Scientist: What surface does this minibinder cover on its target, the inorganic diphosphatase from Deinococcus?

The target sequence is MGTEWAGVVEWSAGTVERWVWQGGRVVPYRTEPRPAPVNYGCVPGTLNPADGAEVDAVWLGDPLPVGARPVGRPVGLLHLRDGDHKVIFGHVDAGLDGLLAWFPPERGAAVQNAGAAQAWLLTTVR

The starting binder is MLTARELYERHLKEGAKVYKQAMKAGLSEEETKAELKKAFPEASDEVIAEFFEMIKKYLGPAPY

Colleague: It covers aspartate-rich loops, neighbouring strands and an aromatic patch bordered by arginines, using its first and third helices and its tail loop. All the structures and binding effects here are computed, not measured.

Scientist: What does swapping lysine 13 to leucine do in the binder's first helix?

Colleague: Predicted affinity is about the same. Either side chain rests against target Asp82, suggesting that this contact needs no positive charge. Binder Lys24 loses its salt bridge to target Asp56. The starting binder remains the working design.

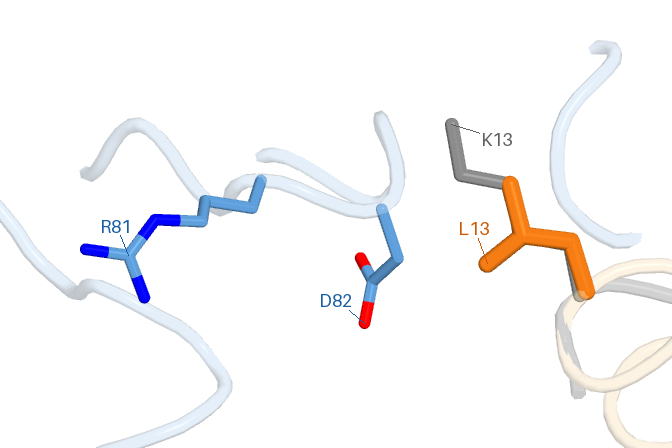
Lysine 13 to leucine beside target Arg81 and Asp82, with the old side chain gray, the new one orange and target residues blue. Each close-up shows one of several predicted models, with close polar atoms joined by dashes; only those that persist from model to model count as bonds in the text.

Scientist: How about tyrosine 8 to phenylalanine in the first helix, with tyrosine 58 to serine and leucine 59 to tyrosine in the third?

Colleague: This variant is predicted to diminish binding and is dropped. Binder Tyr58 hydrogen-bonds to target Asp82 and lies against Glu106 and Arg107, while the backbone of binder Leu59 bonds to that arginine. The variant has no reliable placement. Serine may be too small to replace the ring, but no swap is isolated.

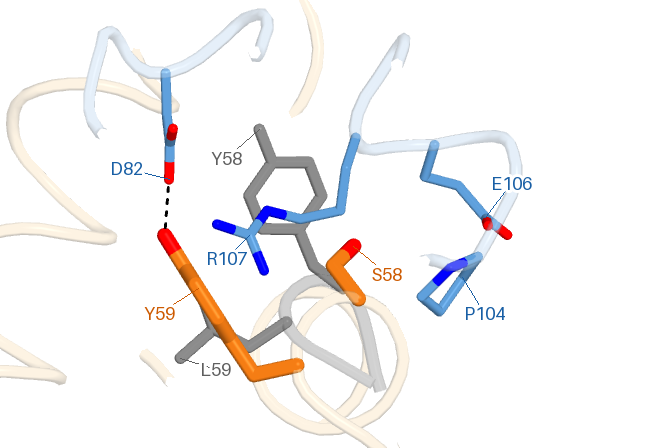
Tyrosine 58 to serine and leucine 59 to tyrosine, near target Asp82, Glu106 and Arg107.

Scientist: And alanine 62 to glycine, in the tail?

Colleague: Predicted affinity is higher, so Gly62 enters the working design. Alanine sits against target Trp102 and Phe103, whereas glycine only grazes Arg18, Arg30 and Trp102. Binder Pro61 also leaves that tryptophan. Lost contacts don't explain a gain, though glycine's flexibility might let the tail settle with less strain.

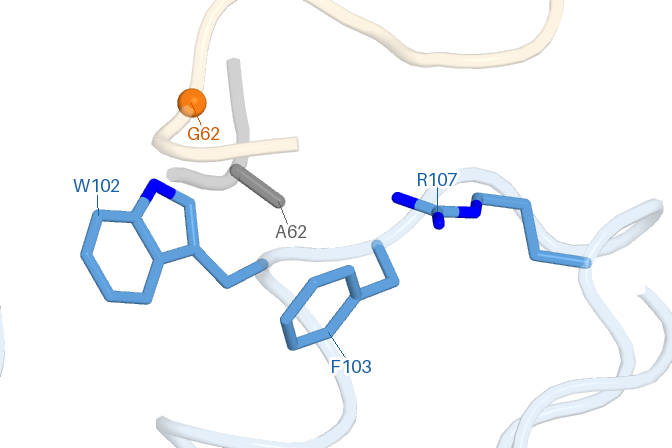
Alanine 62 to glycine, with target Trp102, Phe103 and Arg107.

Scientist: What comes of lysine 20 to arginine in the first helix, plus proline 61 to aspartate and tyrosine 64 to arginine in the tail?

Colleague: Together they are predicted to boost binding, and all are kept. Binder Arg20 retains lysine's salt bridge to target Asp84 and adds Asp82, as its broad charged group allows. Binder Asp61 meets target Pro33 and pairs with Arg34, which proline only brushes. Binder Arg64 trades tyrosine's hydrogen bond to target Arg30 for a salt bridge to Glu32, though it sits near the like charges of Arg18 and Arg30. Better charge pairing is a plausible cause, but the credit belongs to the set.

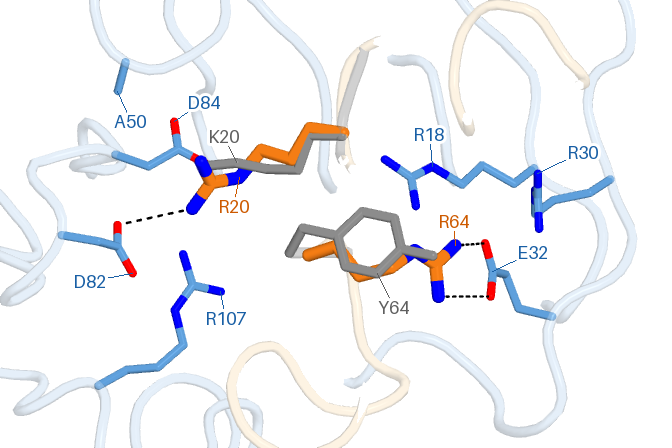
Tyrosine 64 to arginine and lysine 20 to arginine, among target Arg30, Glu32, Asp82 and Asp84.

Scientist: Does methionine 23 to leucine, in the first helix, change anything?

Colleague: Predicted affinity hardly moves, so methionine stays. Both hydrogen-bond to target Tyr29 through the backbone, and leucine's added contact with target Arg30 brings no evident benefit.

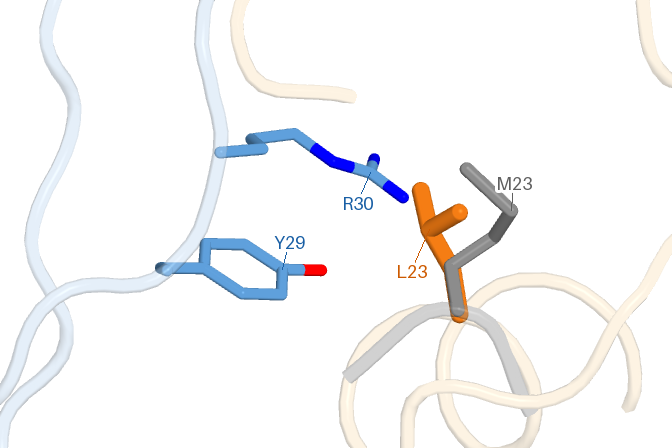
Methionine 23 to leucine, beside target Tyr29 and Arg30.

Scientist: What about tyrosine 58 to arginine, aspartate 61 to asparagine and glycine 62 to proline?

Colleague: Predicted affinity is far lower, and the working design stands. The variant cannot be placed with confidence. Neutral asparagine cannot keep the salt bridge to target Arg34, arginine may be repelled by target Arg107, and proline stiffens the tail. Any of these could contribute.

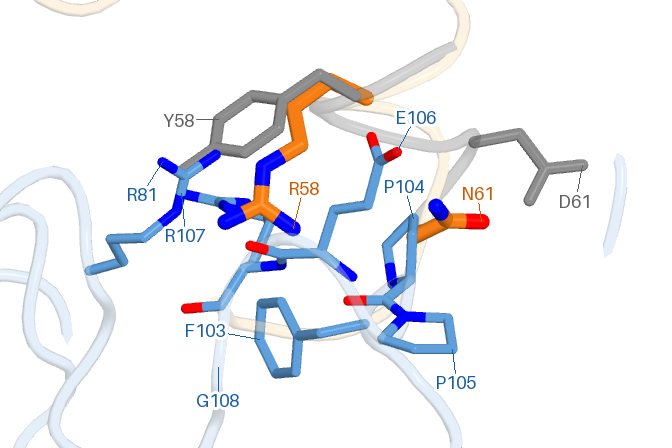
Tyrosine 58 to arginine and aspartate 61 to asparagine, laid onto the earlier design's pose near target Phe103, Glu106 and Arg107.

Scientist: Suppose the swaps are leucine 12 to proline, lysine 13 to leucine and glycine 62 to lysine?

Colleague: They are predicted to diminish binding sharply, and none is kept. No dependable bound arrangement emerges. Binder Leu12 has no steady target contact, but proline could disrupt the first helix. Lysine at 62 puts positive charge where glycine skims target Arg18. Leucine at 13 makes little difference on its own earlier, so suspicion falls on the other two.

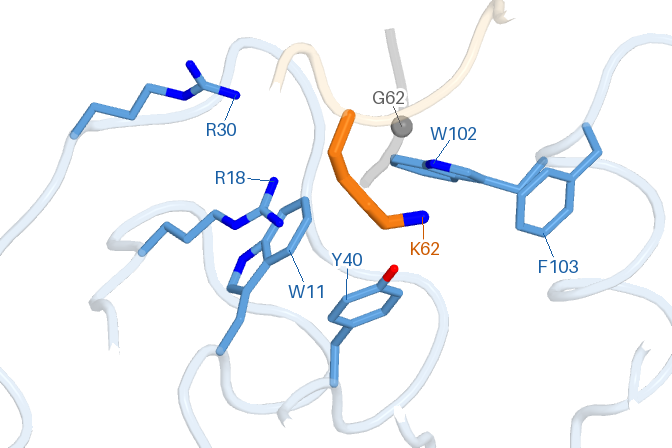
Glycine 62 to lysine, with target Trp11, Arg18, Arg30 and Trp102.

Scientist: What happens with lysine 24 to alanine, in the first helix?

Colleague: Predicted affinity is much lower, so lysine stays. In the working design it lies against target Val20 and makes a backbone hydrogen bond to Tyr29. Alanine loses both, only brushing target Gln22 and Tyr29. Lysine's long hydrocarbon stem probably supplies reach that a methyl group lacks.

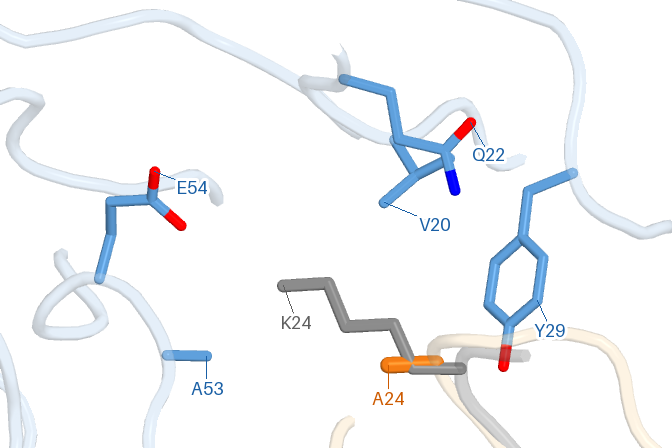
Lysine 24 to alanine, near target Val20, Gln22 and Tyr29.

Scientist: And lysine 17 to methionine with lysine 24 to asparagine in that helix, plus proline 63 to valine in the tail?

Colleague: This set is predicted to diminish binding greatly and is discarded. Binder Lys17 hydrogen-bonds to the backbone of target Pro49 and lies along Ala50 and Asp51; methionine cannot donate that bond and makes only faint contact. Asparagine loses target Val20, while valine still meets the aromatic patch. The tail gains backbone bonds but loses its salt bridge to target Glu32. A loosened first helix may be responsible, though the effects can't be separated.

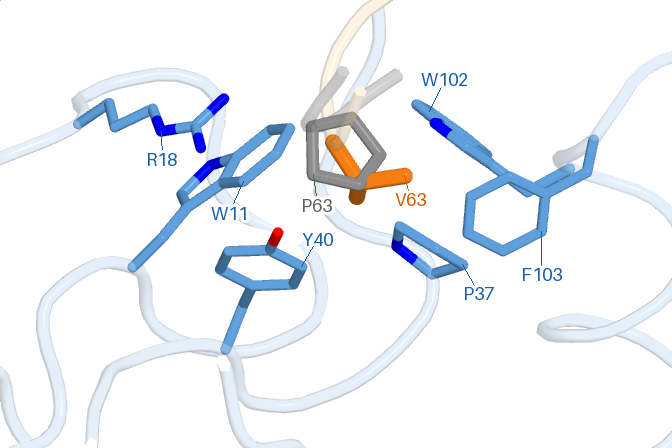
Proline 63 to valine, among target Trp11, Tyr40, Trp102 and Phe103.

Scientist: How does alanine 16 to leucine fare, in the first helix?

Colleague: It is predicted to boost binding and joins the working design. Alanine has no consistent contact, while leucine reaches target Asp82. The larger side chain probably fills space beside that loop, since even a charged residue offers some surface for packing.

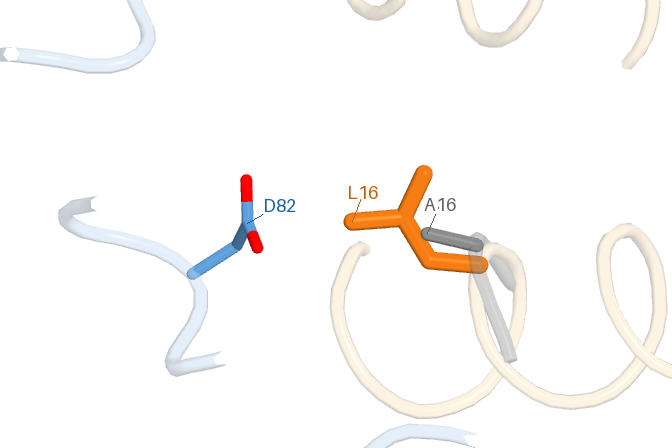
Alanine 16 to leucine, beside target Asp82.

Scientist: What of leucine 16 to phenylalanine, lysine 17 to aspartate and tyrosine 58 to tryptophan?

Colleague: Predicted affinity is far lower, so nothing carries forward. The variant's position on the target is uncertain. Aspartate could repel target Asp51, and the larger rings could crowd Asp82, which binder Leu16 and Tyr58 both touch.

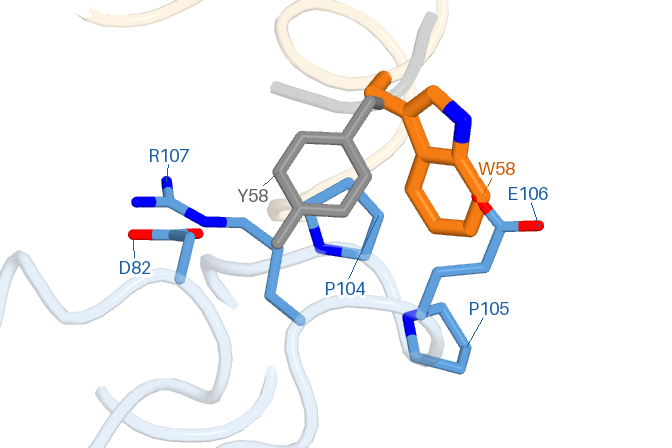
Tyrosine 58 to tryptophan, laid onto the earlier design's pose near target Asp82, Glu106 and Arg107.

Scientist: And lysine 17 to leucine, leucine 59 to valine and aspartate 61 to glutamate?

Colleague: These are predicted to diminish binding severely and are left out. Glutamate preserves the salt bridge to target Arg34, and valine's backbone bonds to target Arg107. Leucine at 17 still touches target Asp51 but loses the bond to Pro49. Binder Gln21 also loses its bond to the backbone of target Asp51, and binder Arg64 its bridge to Glu32. This again hints that Lys17 matters, without isolating it.

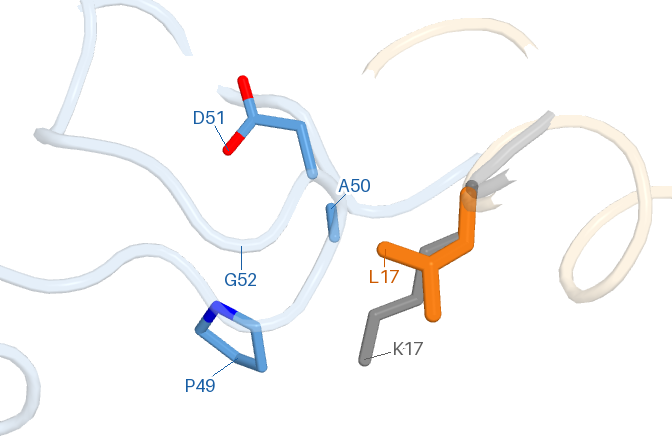
Lysine 17 to leucine, along target Pro49, Ala50, Asp51 and Gly52.

Scientist: What does lysine 24 to phenylalanine give?

Colleague: Lower predicted affinity, so lysine is retained. The ring keeps contact with target Val20 but not Ala53. Binder Lys17 slips off target Asp51, and binder Arg64 switches from target Glu32 to Asp51 and Asp56. Taken with the alanine variant, this suggests that bulk alone cannot replace a long, flexible, charged side chain.

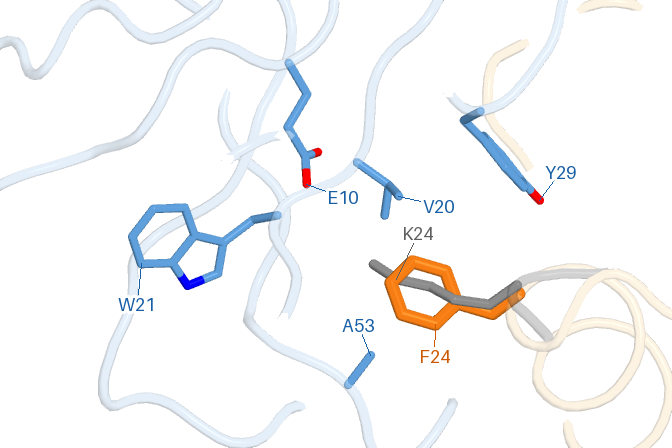
Lysine 24 to phenylalanine, with target Val20, Tyr29 and Ala53.

Scientist: How about proline 63 to methionine?

Colleague: That swap is predicted to diminish binding greatly, and proline stays. Proline nestles against target Tyr40, Trp102 and Phe103. Methionine keeps these and adds Pro37 and Leu99, so local contacts don't explain the drop. Proline's ring may hold the tail in a useful shape, and binder Lys17 also loses its bond to target Pro49.

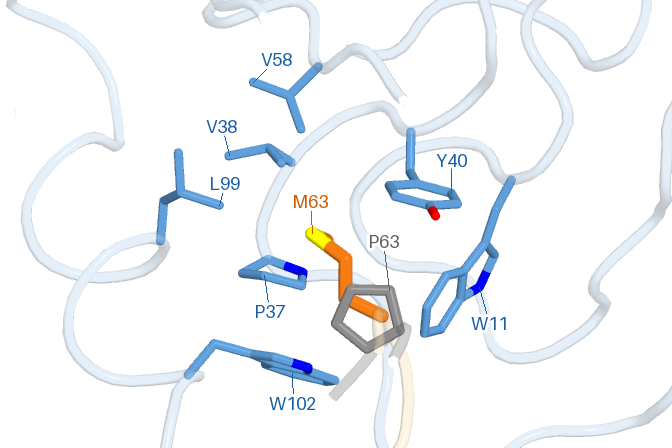
Proline 63 to methionine, among target Pro37, Tyr40, Leu99 and Trp102.

Scientist: What follows from tyrosine 8 to arginine, lysine 13 to arginine and leucine 59 to glutamate?

Colleague: Predicted affinity is much lower, and the working design is unchanged. No trustworthy placement results. Binder Tyr8 has no steady contact, Lys13 leans on target Asp82, and Leu59 only skims target Pro104 and Arg107. Those contacts explain little, but new charges at 8 and 59 might disturb the binder's own fold.

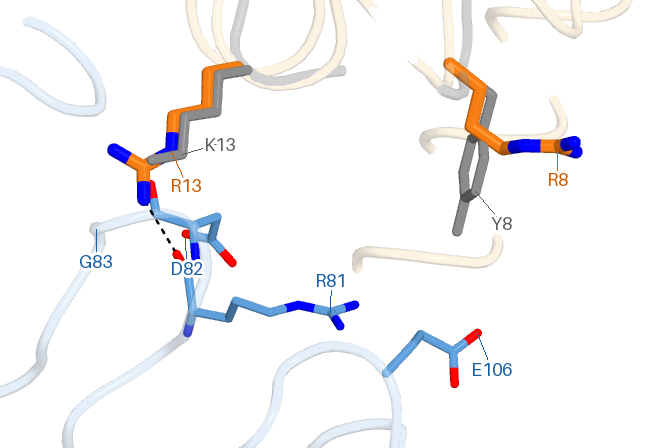
Lysine 13 to arginine and tyrosine 8 to arginine, near target Arg81, Asp82 and Glu106.

Scientist: And arginine 20 to glutamate, lysine 24 to glutamine and arginine 64 to alanine?

Colleague: The variant has far lower predicted affinity and is set aside. How it would sit is unresolved. Glutamate would face target Asp82 and Asp84 with a like charge, alanine cannot pair with target Glu32, and glutamine may alter the fit against target Val20 and Ala53. Their separate contributions are unknown.

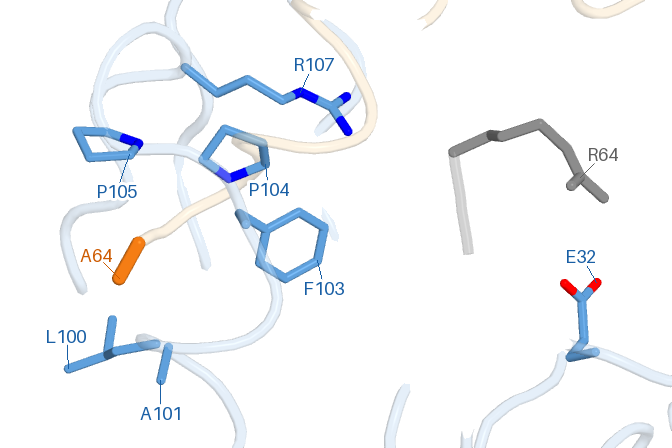
Arginine 64 to alanine, laid onto the earlier design's pose near target Glu32, Phe103 and Arg107.

Scientist: Which design comes out best overall?

Colleague: The one carrying alanine 16 to leucine, lysine 20 to arginine, proline 61 to aspartate, alanine 62 to glycine and tyrosine 64 to arginine. Its predicted affinity is far higher than the starting binder's, and its interface is modelled with confidence.

Its sequence is MLTARELYERHLKEGLKVYRQAMKAGLSEEETKAELKKAFPEASDEVIAEFFEMIKKYLGDGPR

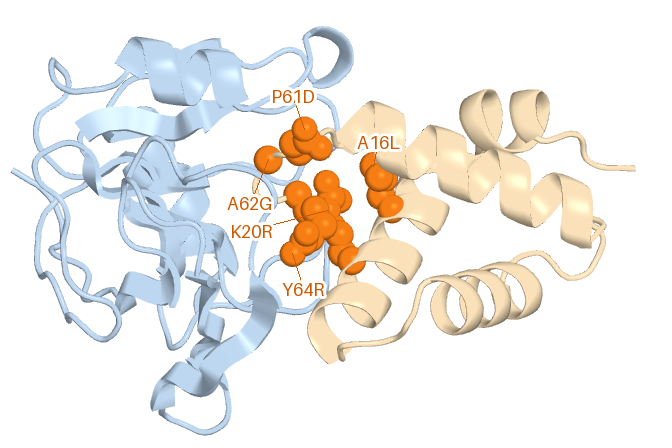
The whole final complex, with the target pale blue, the binder pale orange and side chains that differ from the start as orange spheres.

Scientist: So what does this target want from a binder?

Colleague: The predictions favor a first helix that offers long, positive side chains: Lys17 and Arg20 toward the target's acidic loops, and Lys24 reaching target Val20 and Ala53. Binder Leu16 and Tyr58 fit against target Asp82, the tyrosine adding a hydrogen bond. In the tail, they favor flexible Gly62 followed by rigid Pro63 on the aromatic patch. Binder Asp61 and Arg64 pair with target Arg34 and Glu32, though their benefit appears only together with Arg20. Binder positions 13 and 23 tolerate leucine.

The predictions argue against alanine or phenylalanine at 24 and methionine at 63. Less directly, from combined swaps, they caution against acidic residues at 17 or 20, replacing Tyr58, and proline within the first helix.